Designing a minibinder against an archaeal DJ-1/PfpI protein

An isoleucine on a surface helix offers a patch of hydrocarbon in an otherwise largely polar site. Charged side chains lie to one side of it, and a loop carrying an arginine and a tyrosine lies to the other. The target is a DJ-1/PfpI domain-containing protein from a Micrarchaeota archaeon, and the binder is a helical protein of 86 residues. Every structure and binding effect described here is predicted by computation, not measured in a laboratory.

Target sequence: MRALIISNHKGVTDREITVIRKALERAGHTAKLASLTRNSILTKEGTEFKPDFAIFEVNPDFFDAVFVVGEGAAEFAGRRDVLSVVRAIALRGKVCGGITNGPLVLGAAGILGGKKATVYPKREAIKELIQDNARYSNEHVVSDGNIVTADDPESIEDFVKEVLQHI

Starting binder sequence: NNEENAAALYALVVLLEGDDEDDLELMAKVAEKVNVEENPEKMIKKLMKETGISEEKAKKLVDAIEKYKKGEIDKEEFKKKLKELR

Computed backbone of the complex, before any changes:
């Protein structure tokens, strides 16, 4: 399968990208990285990752999973170009994941209605999930159907373990 | 069901701890999802366990939700009670 990892240019940790990528590759899958532009993603640790795609270049029909990662993903909740990619993959019944503030993007895409979800435990983030009709659960990793969410970067390994059970 | 009540009650406490007036309208919407046939004592204990709010606040919140759901108070009275709990 082919997976898409969406990150902002800032506000992501190394592990939020590398742990997902490595686990998928070890399982025989392909992982591609997208951001708003093809400019490098600068992680909190100072590592640069060059995206494979700018978001406008993504054809969502080519992906069997999407993962929205990082604290910086919160800005994507207002971006129709990002939301349309996530929604298009979700409408095909594919696995959709979010970690840290990535769950806010899943909510804004309209795919969390009635679903259990978690997010970085900040009051404003939790409020956004509630506004999107998610059932907020104060847990590190939550899955509900094809949706997998996690609260923070320290949960990345448990997040990926849960993701792998769905693909 | 119990899981839906737990989620709705937790959401109400998160919203109660803020000071945004728009939250009062959202809290009324969330409260409408609460199943009031669940034992009030059980809902109070869940709130205290899941959120750590005081027993006093939990009792007042559950009482306000029940009165609202039963039609004993209207939405504006409910929102006033929530504002007082803040």
């Amino acid at each position: 399968m082919r997976a898409l990892i969406i990150s902002n240019h800032k506000g992501v940790t190394d592990r939020e990208i590398t742990v997902i990528r490595k686990a998928l590759e070890r399982a025989g899958h392909t992982a591609k990285l997208a951001s708003l532009t093809r400019n490098s993603i600068l992680t909190k640790e100072g590592t640069e990752f060059k995206p494979d795609f700018a978001i406008f270049e993504v054809n969502p029909d080519f992906f069997d999973a999407v993962f929205v990662v990082g604290e910086g993903a919160a800005e994507f909740a207002g971006r129709r170009d990002v939301l349309s990619v996530v929604r298009a993959i979700a409408l095909r019944g594919k696995v959709c994941g979010g970690i840290t503030n990535g769950p806010l993007v899943l909510g804004a895409a309209g795919i969390l209605g009635g679903k259990k979800a978690t997010v970085y435990p900040k009051r404003e983030a939790i409020k956004e999930l509630i506004q999107d009709n998610a059932r907020y659960s104060n847990e590190h990793v939550v899955s509900d159907g094809n949706i997998v969410t996690a609260d923070d970067p320290e949960s990345i390994e448990d997040f990926v373990k849960e993701v792998l059970q769905h693909i | 069901n119990n899981e839906e009540n737990a989620a709705a009650l937790y959401a109400l406490v998160v919203l109660l701890e803020g000071d945004d007036e728009d939250d009062l309208e959202l809290m009324a919407k969330v409260a409408e999802k609460v199943n009031v046939e669940e034992n009030p004592e059980k809902m109070i204990k869940k709130l205290m366990k899941e959120t750590g709010i005081s027993e006093e606040k939990a009792k007042k919140l559950v009482d306000a939700i029940e009165k609202y759901k039963k039609g004993e108070i209207d939405k504006e009275e409910f929102k006033k009670k929530l504002k007082e709990l803040r």

The isoleucine is the target's Ile130, which shares its helix with Arg123, Ile126, Lys127 and Gln131. At the start, binder residues Ala11, Leu15 and Leu26 gather around it, while the binder's Asp20 and Asp23 pair with the helix's positive charges. Each design below is made from the best one so far, called the working design, and compared with it.

Design 1. The Leu15 to Asn variant's predicted affinity for the target decreases. Leu15, in the binder's first helix, rests against the target's Ile130 and Lys127, whereas the asparagine variant has no reliable bound structure. A polar amide is probably a poor partner for isoleucine and the hydrocarbon stem of lysine. Leucine stays.

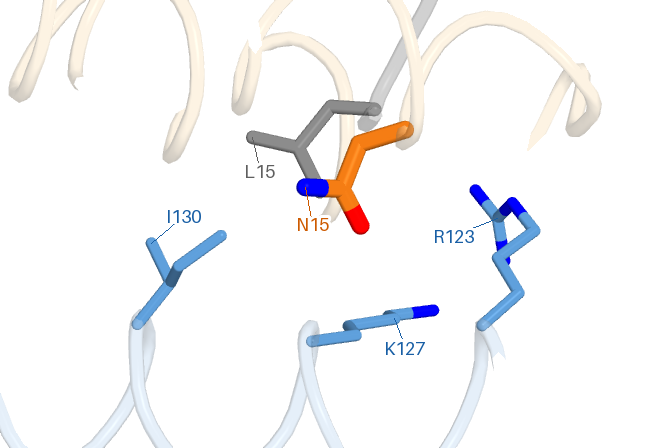
Leu15 to Asn, laid onto the earlier pose near target Arg123, Lys127 and Ile130, with the old side chain gray, the new one orange and target residues blue. Each close-up shows one of several predicted models, with close polar atoms joined by dashes; the text counts only contacts that most of the models share.

Design 2. When you put Asp23 to Gly into the binder, predicted affinity rises sharply. Asp23, in the second helix, forms salt bridges with the target's Arg123 and Lys127, which glycine only grazes. However, the binder's Asp20 now pairs with Arg123 as well as Lys127, and Leu26 reaches Lys127, although Ala11 loses its packing against Ile130. Removing the side chain may let the helices settle more comfortably while a neighbour takes over the charge pairing. This becomes the working design.

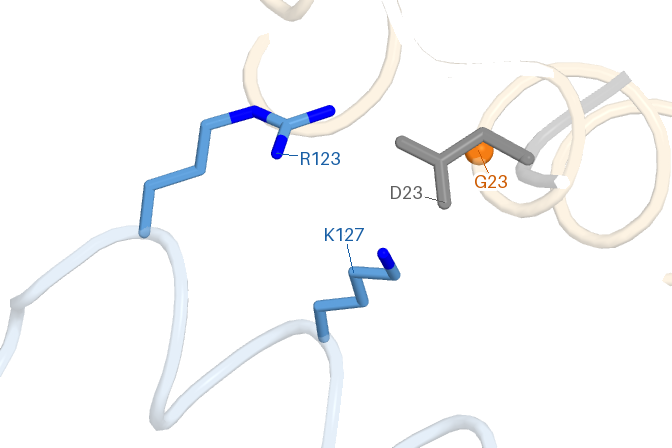
Asp23 to Gly beside target Arg123 and Lys127.

Design 3. In the variant with Val14 to Leu, Leu15 to Ala and Met48 to Ile, predicted recognition of the target is much poorer than in the working design. Val14 and Leu15 hydrogen-bond through the backbone to the target's Arg123, and between them cover Ile126, Lys127 and Ile130. Met48, in the third helix, has no lasting target contact. The variant cannot be placed reliably. Reshaping the hydrophobic pair may be responsible, but the mutations cannot be separated, and none is kept.

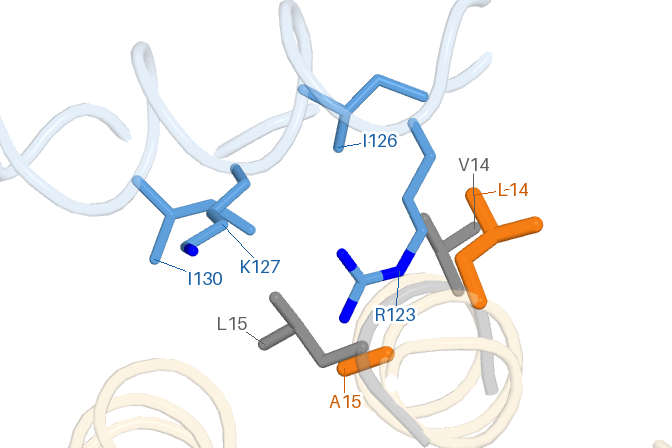
Val14 to Leu and Leu15 to Ala, laid onto the earlier pose near target Arg123, Ile126, Lys127 and Ile130.

Design 4. Relative to the working design, Lys29 to Gln weakens the predicted association. From the second helix, Lys29 hydrogen-bonds to the target's Asn133, while glutamine only brushes Asn133 and Ile130. Glutamine can also donate hydrogen bonds, but it is shorter and uncharged, and may not reach as well. Lysine is retained.

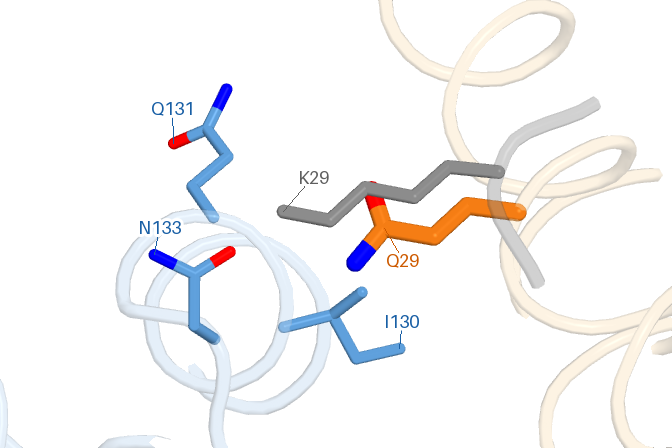
Lys29 to Gln near target Ile130, Gln131 and Asn133.

Design 5. With Tyr10 to Leu, Glu17 to Arg and Lys29 to Asn, the variant's predicted affinity decreases greatly. In the first helix, Tyr10 lies against the target's Tyr136 and Asn138, and Glu17 skims Arg123. The mutations remove an aromatic ring, put a positive charge near that arginine and shorten the partner of Asn133. Any of these could explain why no convincing complex emerges, and the set is dropped.

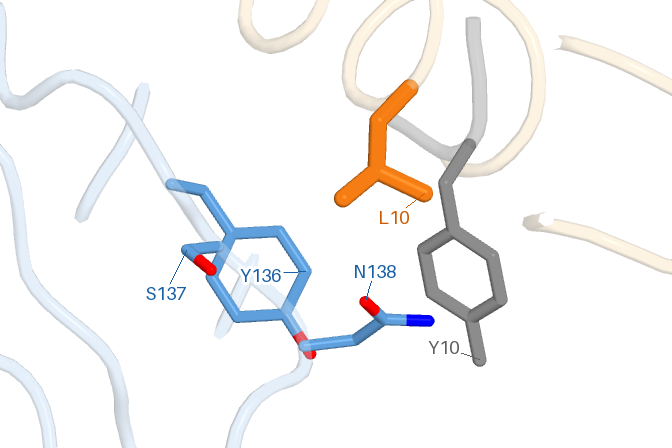
Tyr10 to Leu beside target Tyr136, Ser137 and Asn138.

Design 6. When you put Tyr10 to Phe into the binder, predicted affinity falls. The ring still meets the target's Tyr136 and Asn138, and the binder's Glu3 even gains a salt bridge to the target's Lys116, so the contacts do not explain the loss. The hydroxyl may suit this polar loop, and tyrosine stays.

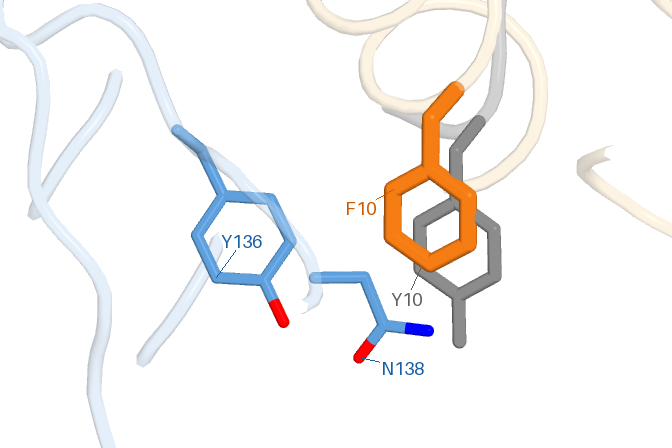
Tyr10 to Phe beside target Tyr136 and Asn138.

Design 7. In the Leu26 to Phe variant, predicted recognition is far poorer than in the working design. Leu26 sits in the second helix against the target's Lys127 and Gln131, and with phenylalanine the binding position becomes uncertain. A large, rigid ring probably does not fit where the helices approach so closely. The mutation is discarded.

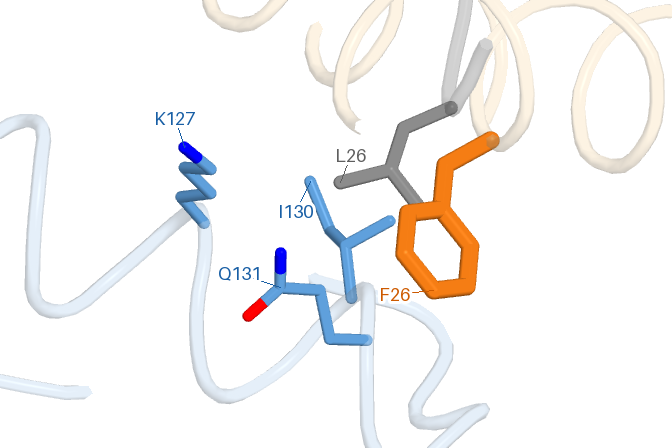
Leu26 to Phe near target Lys127, Ile130 and Gln131.

Design 8. Relative to the working design, Arg86 to Phe greatly weakens the predicted association. Arg86, the binder's last residue, lies near the target's Arg123, so removing its charge might seem helpful. Yet the variant has no dependable bound structure, a result the contacts leave unexplained. Arginine remains.

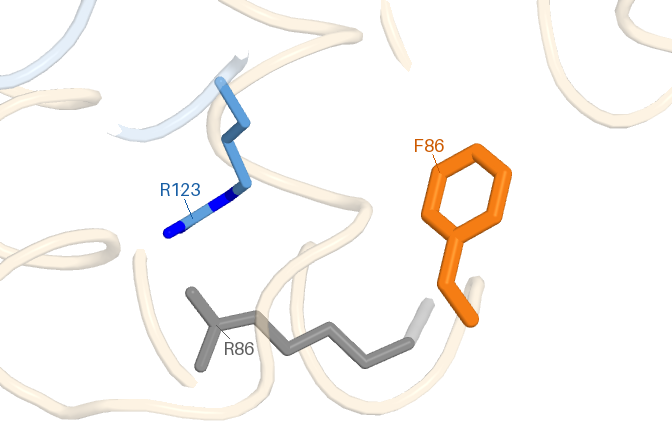
Arg86 to Phe near target Arg123.

Design 9. The Leu15 to Ser variant's predicted affinity decreases steeply. Leucine covers the target's Lys127 and Ile130, and its backbone bonds to Arg123. Serine has the same backbone atoms, yet yields no trustworthy complex. Together with the asparagine result, this suggests that the position needs a substantial nonpolar side chain, and leucine is kept.

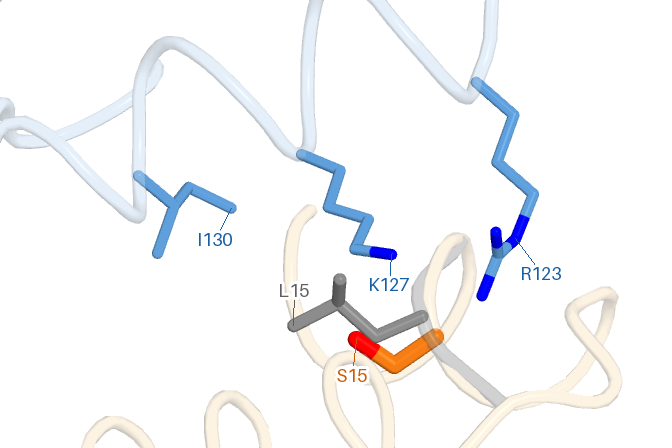
Leu15 to Ser, laid onto the earlier pose near target Arg123, Lys127 and Ile130.

Design 10. When you put Lys33 to Tyr into the binder, predicted affinity rises. Lys33, in the second helix, has no lasting contact with the target. Tyrosine lies against the target's Arg135, and the binder's Val30 now meets Ile130. An aromatic ring offers arginine a flat, electron-rich surface where lysine offers a like charge, which plausibly accounts for the gain. This is the new working design.

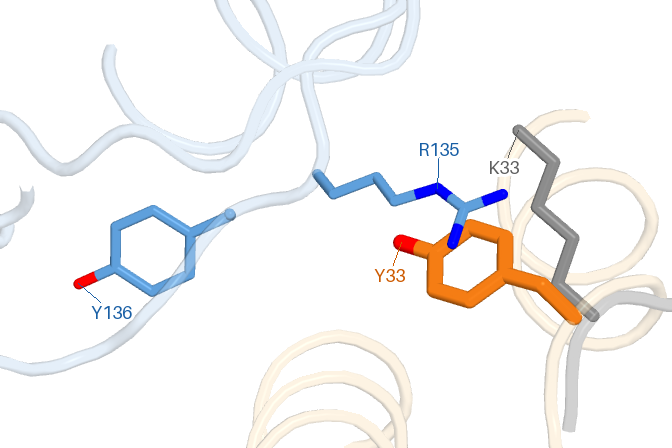
Lys33 to Tyr beside target Arg135 and Tyr136.

Design 11. In the variant with Leu15 to Ser, Lys29 to Asp and Glu50 to Asp, predicted recognition is much poorer than in the working design. Leu15's packing and Lys29's bond to the target's Asn133 are both at stake, while Glu50, in the third helix, only grazes Asn138. No reliable complex is found. The serine was damaging by itself earlier and may be enough here, so we learn little about the aspartates. Nothing carries forward.

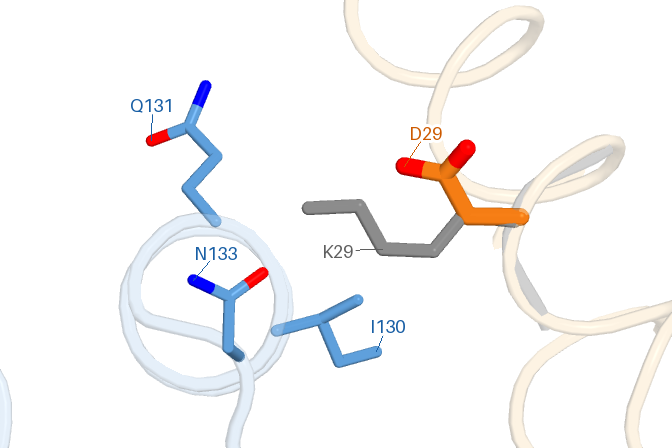
Lys29 to Asp, laid onto the earlier pose near target Ile130, Gln131 and Asn133.

Design 12. Relative to the working design, Tyr10 to Asp, Val30 to Tyr and Arg86 to Thr together greatly weaken the predicted association. A short acid replaces the ring against the target's Tyr136 and Asn138, a bulky ring replaces the valine against Ile130, and the terminal arginine near Arg123 is lost. The variant finds no secure position. Lost packing and crowding are both possible causes, and the working design stands.

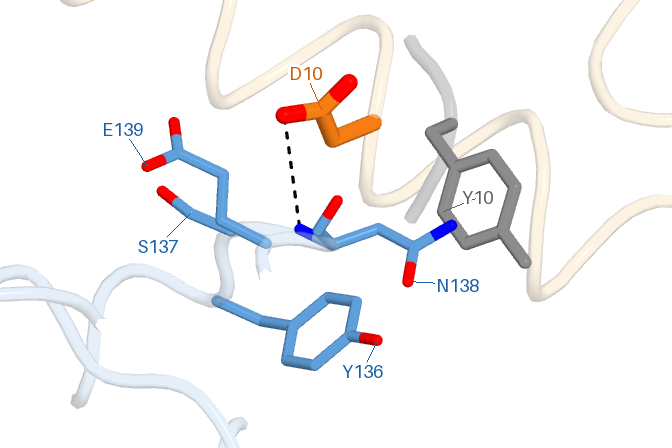
Tyr10 to Asp near target Tyr136, Ser137, Asn138 and Glu139.

Design 13. With Ala11 to Tyr, Asp20 to Tyr and Lys29 to Ser, the variant's predicted affinity decreases sharply. Ala11, in the first helix, lightly touches the target's Ile130 and Tyr136, and may have no room for a ring. Asp20, in the following loop, gives up the charge that pairs with Arg123 and Lys127, and serine is probably too short for Asn133. No dependable complex results, no single cause is isolated, and the mutations are set aside.

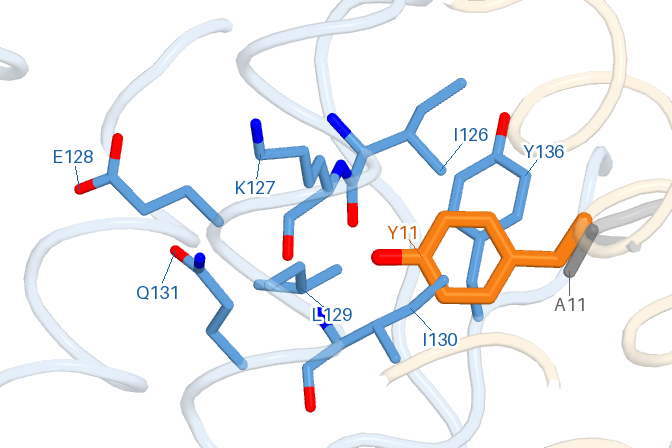
Ala11 to Tyr, laid onto the earlier pose near target Ile126, Lys127, Ile130 and Tyr136.

Design 14. When you put Ile44 to Val into the binder, predicted affinity roughly holds. Neither side chain makes a steady target contact from this position in the third helix, so trimming a methyl group appears to matter little. The working design is unchanged.

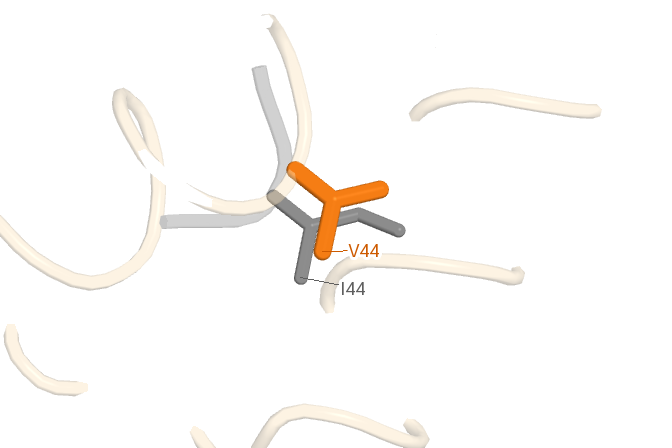
Ile44 to Val, with no target residue close enough to be drawn.

Design 15. In the variant with Tyr10 to Leu, Gly23 to Asp and Glu25 to Lys, predicted recognition is far poorer than in the working design. The ring against the target's Tyr136 and Asn138 is lost, and the aspartate whose removal helped returns near Arg123. Glu25, in the second helix, has no regular target partner. The variant cannot be placed with confidence, plausibly because of the first two mutations, and it is not kept.

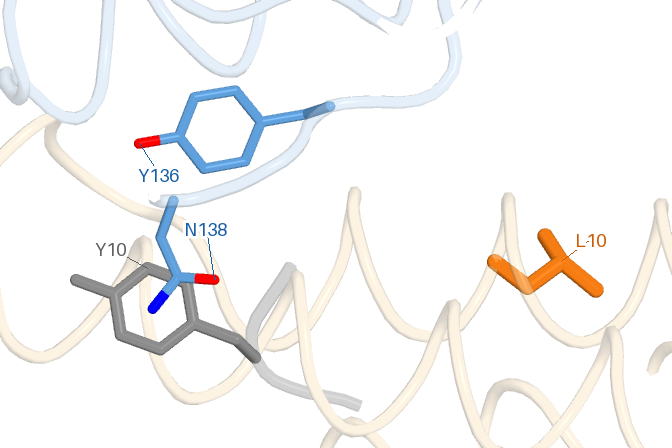
Tyr10 to Leu, laid onto the earlier pose near target Tyr136 and Asn138.

Design 16. Relative to the working design, Val30 to Leu greatly weakens the predicted association. Leucine meets the target's Ile130 just as valine does, but the binder's Leu15 loses contact with Ile130, and the backbone bonds from Val14 and Leu15 to Arg123 disappear. The longer side chain seems to wedge the first helix out of place. Valine stays.

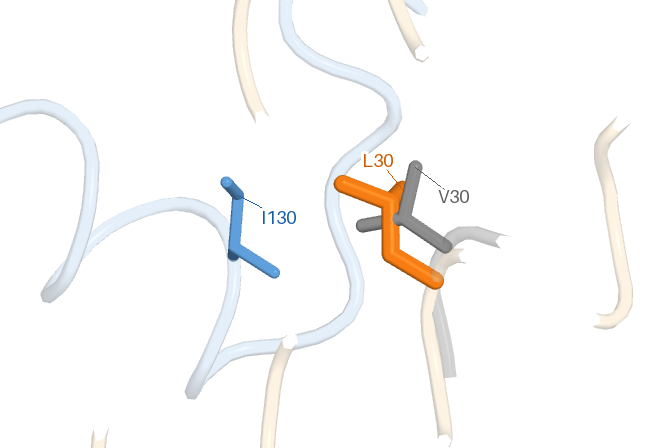
Val30 to Leu beside target Ile130.

Design 17. With Leu26 to Ala, Ile44 to Val and Lys46 to Met, the variant's predicted affinity increases. Leu26 touches the target's Lys127, Ile130 and Gln131, whereas alanine keeps only Ile130. Positions 44 and 46, in the third helix, make no steady target contact before or after. The binder's Asp22 now leans on Lys127, and Lys29 adds a hydrogen bond to the backbone of Gln131. On the other hand, Val14 loses Ile126, and Asp20 approaches the like charge of the target's Glu124. A closer fit around alanine would agree with the phenylalanine result, and the valine was about neutral alone, but the methionine's share is unknown. All three mutations are kept.

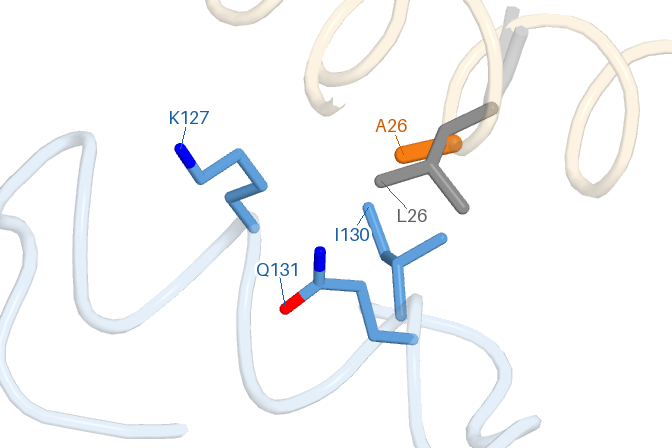
Leu26 to Ala near target Lys127, Ile130 and Gln131.

Design 17 is the best overall, with a confidently modelled interface and much stronger predicted binding than the start. It carries Asp23 to Gly, Leu26 to Ala, Lys33 to Tyr, Ile44 to Val and Lys46 to Met.

Final binder sequence: NNEENAAALYALVVLLEGDDEDGLEAMAKVAEYVNVEENPEKMVKMLMKETGISEEKAKKLVDAIEKYKKGEIDKEEFKKKLKELR

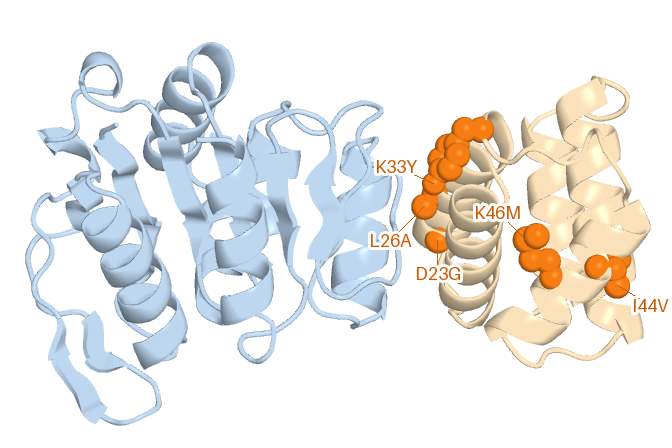
The whole final complex, with the target pale blue, the binder pale orange and the side chains that differ from the start as orange spheres.

The predictions favor a close fit against the target's helix. On the binder, that means glycine at 23, valine at 30 beside Ile130 and, with less certainty, alanine at 26. Leu15 supplies nonpolar surface against Lys127 and joins Val14 in backbone bonding to Arg123, while an acid at 20 pairs with both of those target residues. Along the target's loop, the predictions favor tyrosine at binder position 10 against Tyr136 and Asn138, lysine at 29 to reach Asn133 and the Gln131 backbone, and tyrosine at 33 against Arg135. They also favor keeping the binder's Arg86, for reasons that remain unclear. They argue against small polar residues at 15, a return to aspartate at 23, and added bulk at 26 or 30, even when that bulk is hydrophobic.